The binder covers a helical face of its target, an abortive infection protein-like C-terminal domain-containing protein from Edaphobacter lichenicola. Nonpolar and aromatic side chains run across this face, interspersed with histidines and acidic residues.

Target sequence: MQQIVHDRDLKGVHLEFDRIFANLESDPAAAVTASCALLEALFKTYIADKKLTLPSDQSILPLWKVVRSHLQLDPADMQDEGLKKILSGLASIVDGIASLRTKRGSAHGHDGRTSFRLEPRHARLASHGAFTLATFFIEVAETKKARQ

Starting binder, a 94-residue minibinder: SIEEELEEGEEIAKSFGSEEAREAFEKILKILEKAANDPDADPEEVFDEIKEVLDEFEDTDSFKEQLRLIVQGFMLFFKVFEAREEEKEEEEEQ

This is the structural model for those sequences.
Amino acid sequence: MQQIVHDRDLKGVHLEFDRIFANLESDPAAAVTASCALLEALFKTYIADKKLTLPSDQSILPLWKVVRSHLQLDPADMQDEGLKKILSGLASIVDGIASLRTKRGSAHGHDGRTSFRLEPRHARLASHGAFTLATFFIEVAETKKARQ
Amino acid sequence: SIEEELEEGEEIAKSFGSEEAREAFEKILKILEKAANDPDADPEEVFDEIKEVLDEFEDTDSFKEQLRLIVQGFMLFFKVFEAREEEKEEEEEQ
Repeated sequence: MQQIVHDRDLKGVHLEFDRIFANLESDPAAAVTASCALLEALFKTYIADKKLTLPSDQSILPLWKVVRSHLQLDPADMQDEGLKKILSGLASIVDGIASLRTKRGSAHGHDGRTSFRLEPRHARLASHGAFTLATFFIEVAETKKARQ
Repeated sequence: SIEEELEEGEEIAKSFGSEEAREAFEKILKILEKAANDPDADPEEVFDEIKEVLDEFEDTDSFKEQLRLIVQGFMLFFKVFEAREEEKEEEEEQ
């Protein structure tokens, strides 16, 4: 009876996977944007499910900060030095690649002066980073919930 | 390699706690195994078949299993087809 709510949340995730696939070869910048949007959709779904407050800046890093704090995954709180590095690295990888593409899109002027153009391999790097973080996030989110 | 990705997929299928989620992932795995053996398989058609499995999935008990199924299913698709593309490029350059 509550499947409609879960289906609606999951369709946002489906849409971003579809966008990654559609753009990976032909428009790597769009695929990188979709990879970031995938993580943003997952984080927003978690925040809504846990009734947390959305940050005013709803880009990937502010959303991740809310989620990781709630999950107790802040690198500063980790006892394992390797795990600290991995968690910090994953968020930085996706944000770094997304940062190579301006938020204002290429059709609006300044992007033509960028010396770097994203290639399919960069989009694959971003999407793999997003998938890895998404998988880990889902596993931790449900494990922590079950303990409570 | 394609074989390594499919073997990882088999291990992932065993990890699902919900029988419904495991059966859905096994359908995805079979779709990808068939595509791996068909050099003419169209990635868009395969992706759509996977979307249909995920769209028809009904699991009433575990939000984790539903999200994991979606993420793992699409991840396996990307990994298999990237491995397939890399193997084709290596063969053409030899």

The binder's fourth helix lies along the target's L10, F17, L42, F131 and I138, while its third helix meets the target's H14, D18 and F21. Every structure and outcome here comes from computer prediction, with nothing measured in the laboratory. All swaps are in the binder, and each mutant is built on and compared with the reference, the best design up to that point.

What does R68L+F78N do to the starting design? The mutant is predicted to bind worse and is set aside. In the reference, R68 on the fourth helix rests against the target's I138, and F78 sits among the target's I20, F21, L24 and F131. The mutant has no reliable modelled placement, so its contacts are unknown. A small polar asparagine seems a poor match for that greasy patch, but either swap could be responsible.

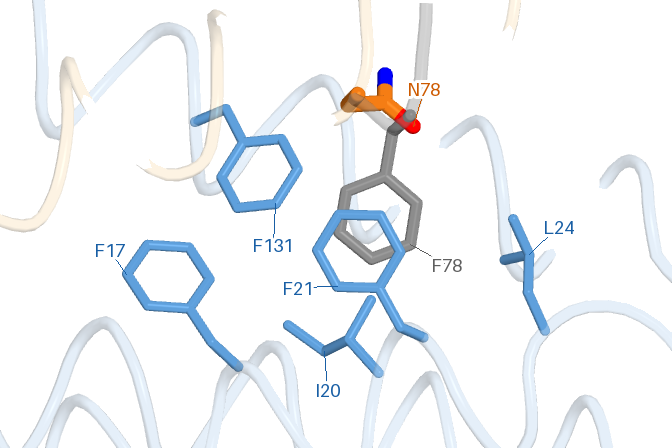
F78N beside the target's F17, I20, F21, L24 and F131, with the old side chain gray, the new one orange and target residues blue. These views use one predicted model apiece and draw its polar contacts as dashes; the text goes by what most predictions agree on, which may be fewer bonds.

How does F74Y fare? It is predicted to bind far better and becomes the reference. F74, on the fourth helix, lies against the target's F17. Tyrosine keeps that contact, also leans on the target's H14 and forms a hydrogen bond with it. The site offers an aromatic neighbor beside a polar one, and a ring tipped with a hydroxyl plausibly satisfies both.

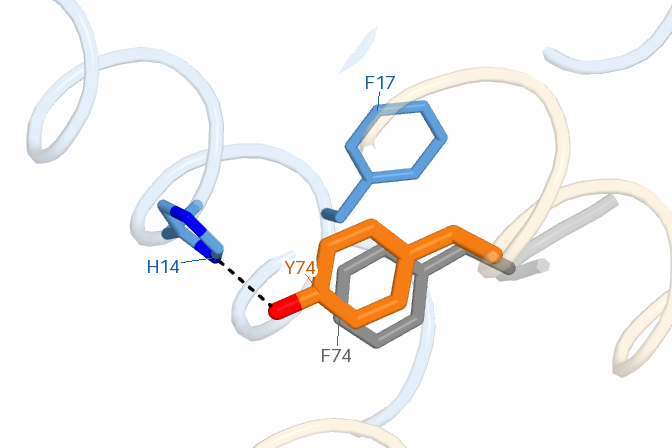
F74Y with the target's H14 and F17.

What about F63E, near the start of the fourth helix? The modelled interaction gets weaker, and the swap is dropped. Phenylalanine touches the target's L10, T45 and D49, whereas glutamate trades these for a hydrogen bond to the target's Q3. The binder's R68 also loses its salt bridge to the target's E142. A negative charge may be unwelcome so near the acidic D49.

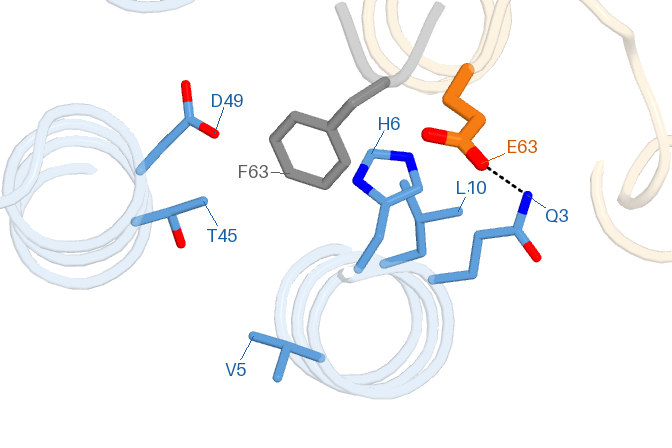
F63E among the target's Q3, H6, L10, T45 and D49.

What comes of L67V+V71R? The pair is computed to be highly unfavorable and is discarded. Both positions lie midway along the fourth helix, where L67 meets the target's V13 and L42, and V71 meets its F17, L42 and I138. The mutant cannot be placed with confidence. Shortening one side chain and pushing a long, charged one into nonpolar surroundings could each do harm, and their effects cannot be separated here.

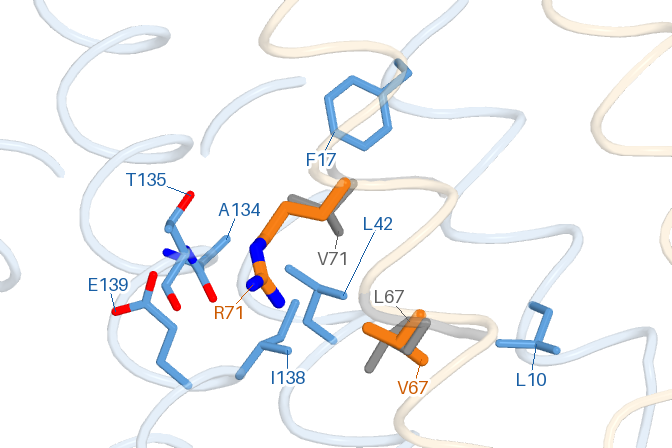
L67V+V71R laid onto the earlier design's pose, near the target's L10, F17, L42 and I138.

What happens with L54T, on the third helix? This swap is predicted to diminish binding sharply, so leucine stays. L54 lies against the target's H14, which the shorter threonine hardly reaches. A new contact between the binder's F47 and the target's F17 does not compensate. Leucine may help hold H14 beside the binder's Y74, and threonine is less suited to a helix, though the contact changes alone look small for so large an effect.

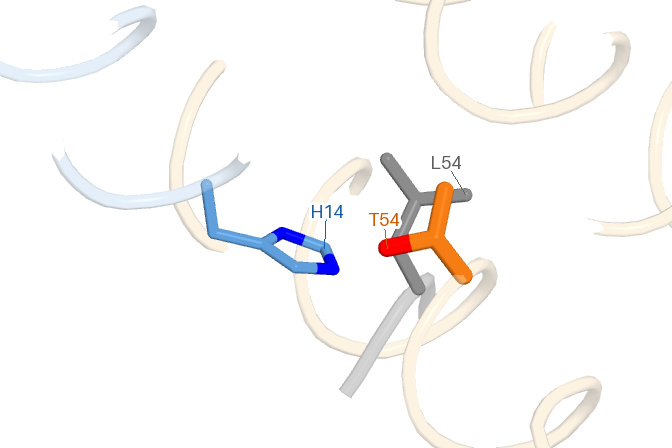
L54T next to the target's H14.

Does F63M+E82D change the picture? It is predicted to bind worse, and neither swap is kept. Methionine at 63 retains the target's T45 but exchanges L10 and D49 for H6. At the far end of the fourth helix, aspartate preserves the hydrogen bond that E82 makes to the target's H128 and also rests on that ring. The binder's L67 picks up the target's L10, but its K64 and R68 both lose the target's E142. That indirect loss may matter, though it cannot be assigned to either swap.

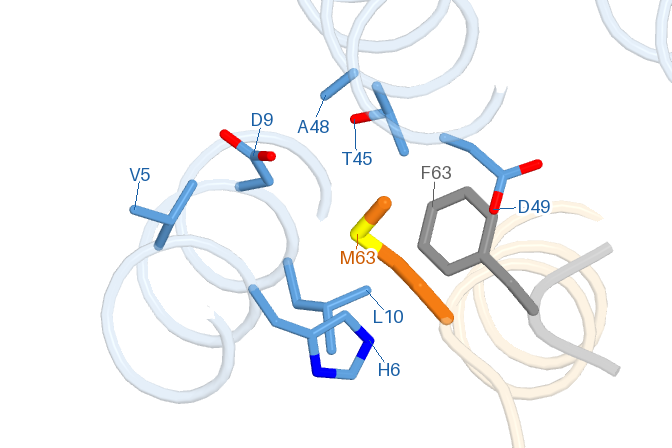
F63M with the target's H6, L10, T45 and D49.

And E82W on its own? Predicted binding is essentially unchanged, and the reference keeps E82. Tryptophan gives up the hydrogen bond to the target's H128 and instead lies against H128 and R124. At this edge of the interface, a broad ring and a polar link appear to be a roughly even trade.

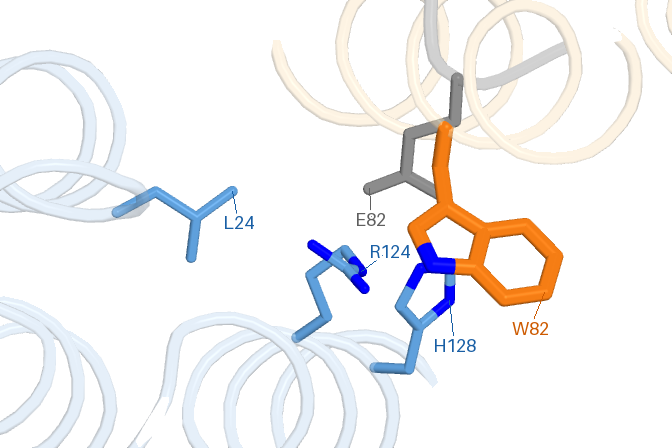
E82W near the target's L24, R124 and H128.

Where does R68K+Y74P lead? The modelled interaction gets much weaker, and the mutant is abandoned. In the reference, R68 touches the target's I138 and pairs with its E142, while Y74 engages its H14 and F17. No trustworthy arrangement emerges for the mutant. Lysine at least preserves the charge, whereas proline removes both ring and hydroxyl and tends to break a helix. Proline is therefore the likelier cause, although the swaps are not tested apart.

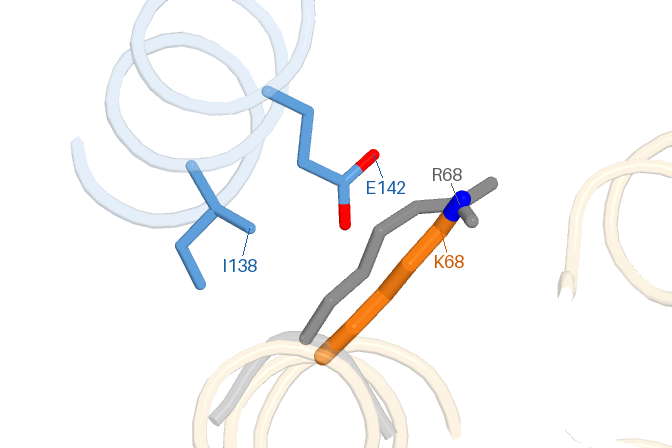
R68K with the target's I138 and E142.

What is the effect of K64W? It is predicted to boost binding greatly and joins F74Y in the new reference. Lysine, early in the fourth helix, touches the target's E142 and hydrogen-bonds to the backbone of its A141. Tryptophan spreads across the target's T45, Y46, D49, F137, I138, A141 and E142, forming a hydrogen bond to D49. The binder's Q72 also gains contact with the target's T135. The large ring probably fills a hollow that lysine leaves open, with its NH suiting the acidic rim.

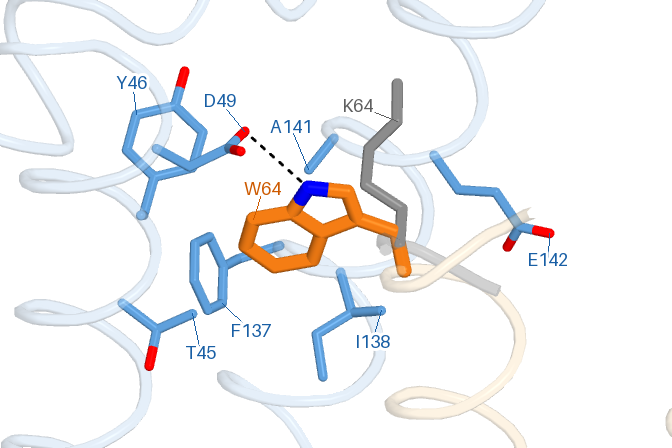
K64W among the target's T45, Y46, D49, F137, I138, A141 and E142.

How does L67F turn out? The mutant is predicted to bind far worse, so L67 remains. Leucine fits among the target's L10, V13, L42 and I138. Phenylalanine keeps the others but loses I138, and the binder's W64 comes away from the target's A141 and E142. A close approach between the binder's E65 and the like-charged E142 also disappears, without rescuing the result. The rigid ring seems too bulky here and may lever its neighbors off the surface.

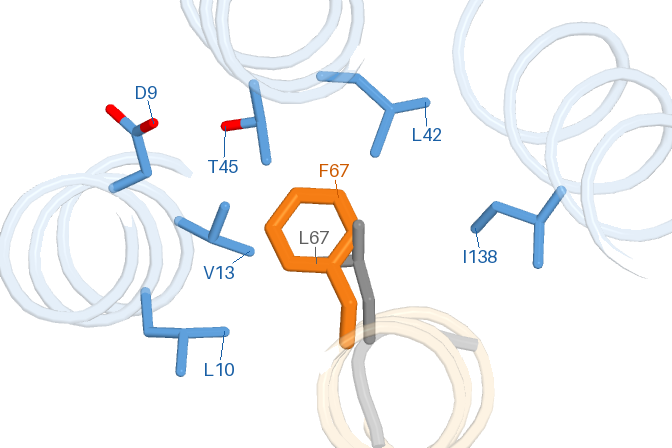
L67F among the target's L10, V13, L42 and I138.

What follows from V71L+F78E? Together they are computed to be unfavorable and are not carried forward. Leucine at 71 keeps the target's F17 and trades I138 for A134. Glutamate at 78 holds on to the target's F21 and hydrogen-bonds to S127 and H128, but gives up phenylalanine's contacts with F17, I20 and F131. The binder's Y74 now reaches the target's F21, while P43 and E44 lose it and K51 loses its salt bridge to the target's D18. Polar links may be poor repayment for uncovering a nonpolar patch, though V71L could share the cost.

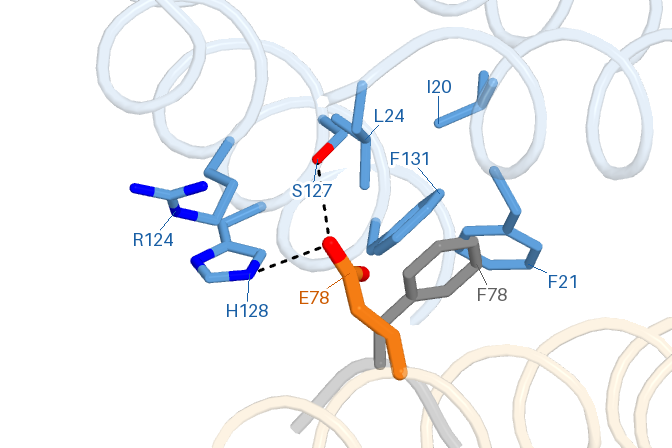
F78E near the target's I20, F21, S127, H128 and F131.

What if Y74F restores the original residue? The modelled interaction weakens, and tyrosine is retained. Phenylalanine still lies against the target's H14 and F17, but cannot hydrogen-bond to H14. Since the ring contacts survive, this comparison points to the hydroxyl as the source of tyrosine's advantage.

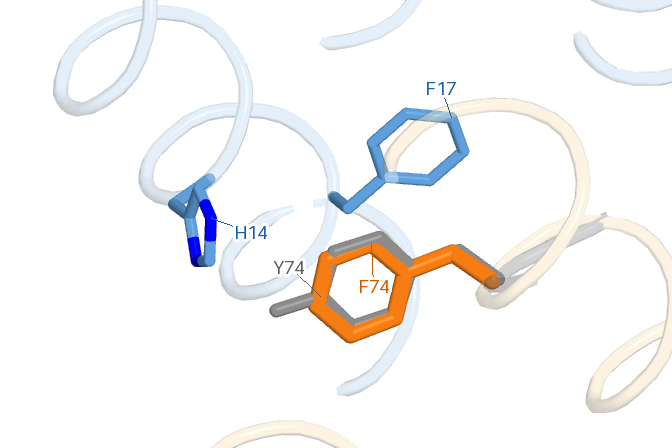
Y74F with the target's H14 and F17.

How does F47Y+M75V compare? It is predicted to bind better, and both swaps enter the reference. On the third helix, tyrosine keeps phenylalanine's contacts with the target's D18 and F21, adding hydrogen bonds to the D18 side chain and the backbone of F17 and D18. On the fourth, valine keeps methionine's contact with the target's F131 and adds F17. The binder's Q72 gains a hydrogen bond to the target's E139, its V71 shifts from the target's I138 to A134, and its W64 loses the target's F137. Either the hydroxyl or the altered packing could explain the gain.

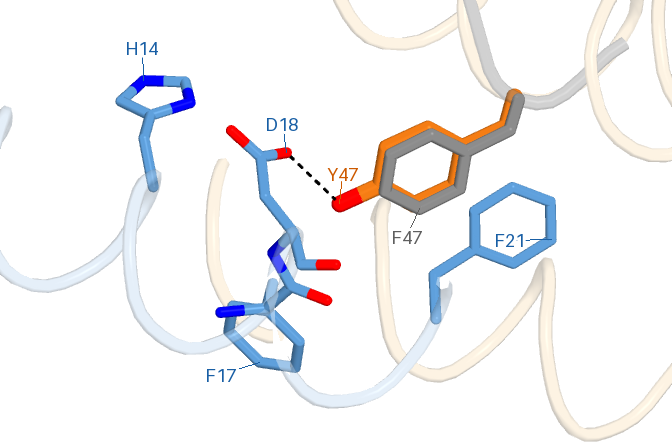
F47Y with the target's H14, F17, D18 and F21.

What does F63T do? The computed effect is about neutral, and F63 stays. Phenylalanine rests on the target's H6, L10 and T45, while threonine only grazes its Q2 and V5. The binder's Q72 loses the target's T135, but S62 now touches the target's V5 and L10 and makes a backbone hydrogen bond with V5. This rearrangement may offset the missing ring, so an aromatic residue does not appear essential at 63.

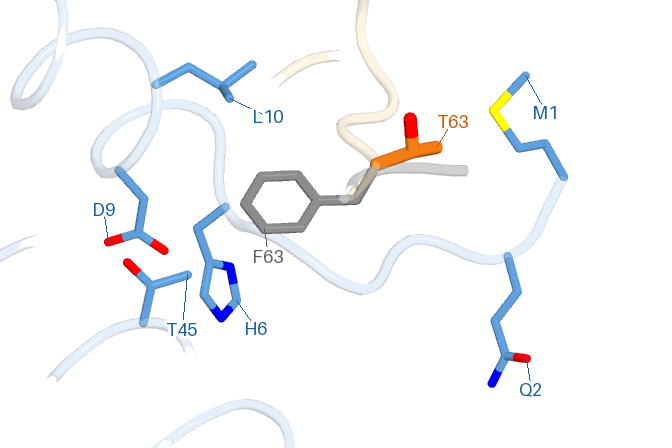
F63T near the target's Q2, H6, L10 and T45.

Does D55E, on the third helix, make a difference? The mutant is predicted to bind about as well as the reference and is not adopted. Aspartate scarcely reaches the target's H14, whereas the longer glutamate lies against it. The binder's K51 also settles onto the target's D18. These extra peripheral contacts apparently add little.

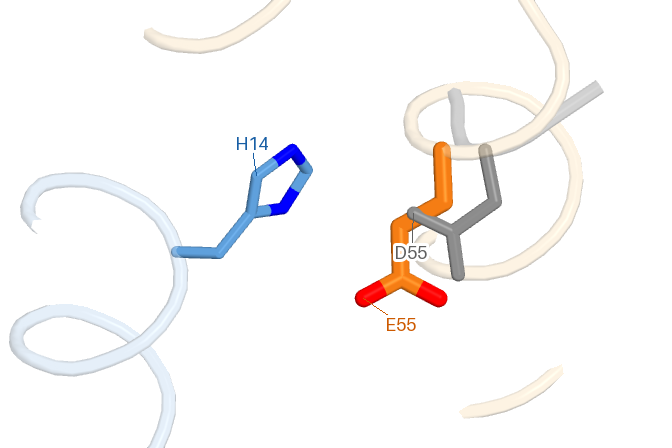
D55E next to the target's H14.

What is the result of Y47V+E65Y? The combination is predicted to diminish binding and is left behind. Valine keeps the target's F21 but loses tyrosine's contact with D18 and its hydrogen bonds. On the fourth helix, tyrosine at 65 still touches the target's E142, without glutamate's like charge. Other contacts shuffle: the binder's Y74 gains a hydrogen bond to the target's D18, while R68 and Q72 lose contact with the target's E139 and T135, respectively. Shrinking position 47 plausibly outweighs any relief of repulsion, but neither swap is isolated.

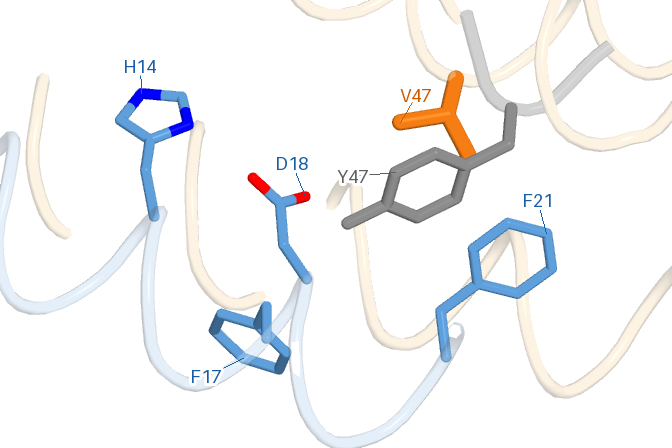
Y47V with the target's H14, F17, D18 and F21.

How about K51Y, also on the third helix? The modelled interaction holds roughly steady, and the reference is unchanged. Lysine's salt bridge to the target's D18 gives way to a ring lying on its H14. The binder's Y47 also loses its hydrogen bonds to the D18 side chain and the F17 backbone. The new packing may compensate, or those polar links may count for less than they appear to.

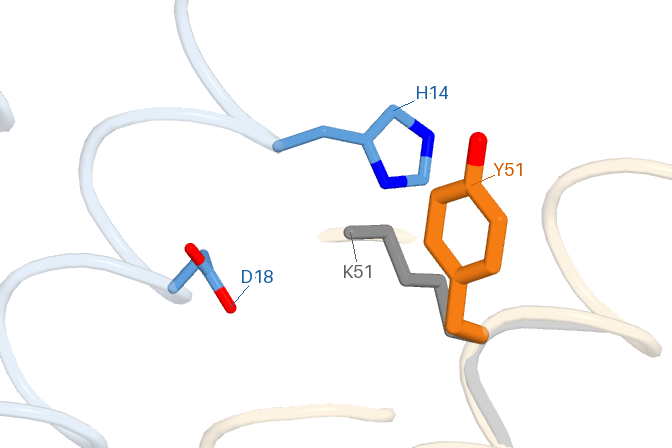
K51Y with the target's H14 and D18.

The best design overall carries F47Y+K64W+F74Y+M75V. It is predicted to bind far better than the starting design, and its interface is modelled with confidence.

Final binder: SIEEELEEGEEIAKSFGSEEAREAFEKILKILEKAANDPDADPEEVYDEIKEVLDEFEDTDSFWEQLRLIVQGYVLFFKVFEAREEEKEEEEEQ

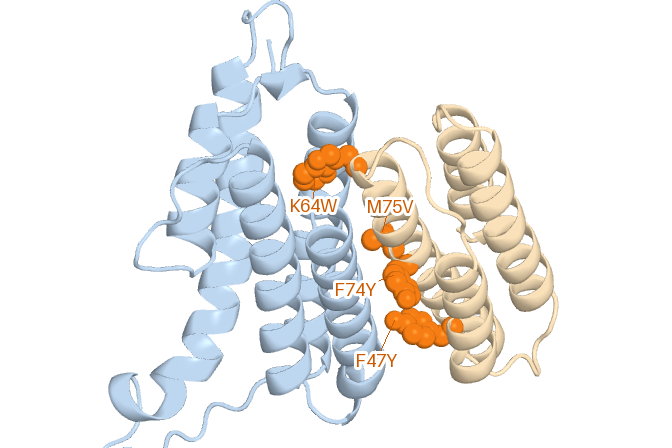
The final complex, with the target pale blue, the binder pale orange and the side chains that differ from the start as orange spheres.

What does this target want from a binder? The predictions most clearly favor tryptophan at binder position 64, spanning the target's Y46 and I138 and bonding to its D49, and tyrosine at 74, resting on the target's F17 and bonding to its H14. They also favor leucine at 54, against the target's H14, and at 67, where phenylalanine seems too large. Evidence from paired swaps is less certain, but supports a compact nonpolar residue at 71, phenylalanine at 78 over the target's nonpolar patch, and tyrosine at 47 together with valine at 75.

Binder positions 51, 55 and 82 tolerate some change with little predicted effect, and 63 accepts threonine, though glutamate is disfavored. The predictions argue against shortening L54 to threonine, enlarging L67 or removing the hydroxyl of Y74. More tentatively, they warn against charged or polar side chains at 71 and 78 and against proline within the fourth helix.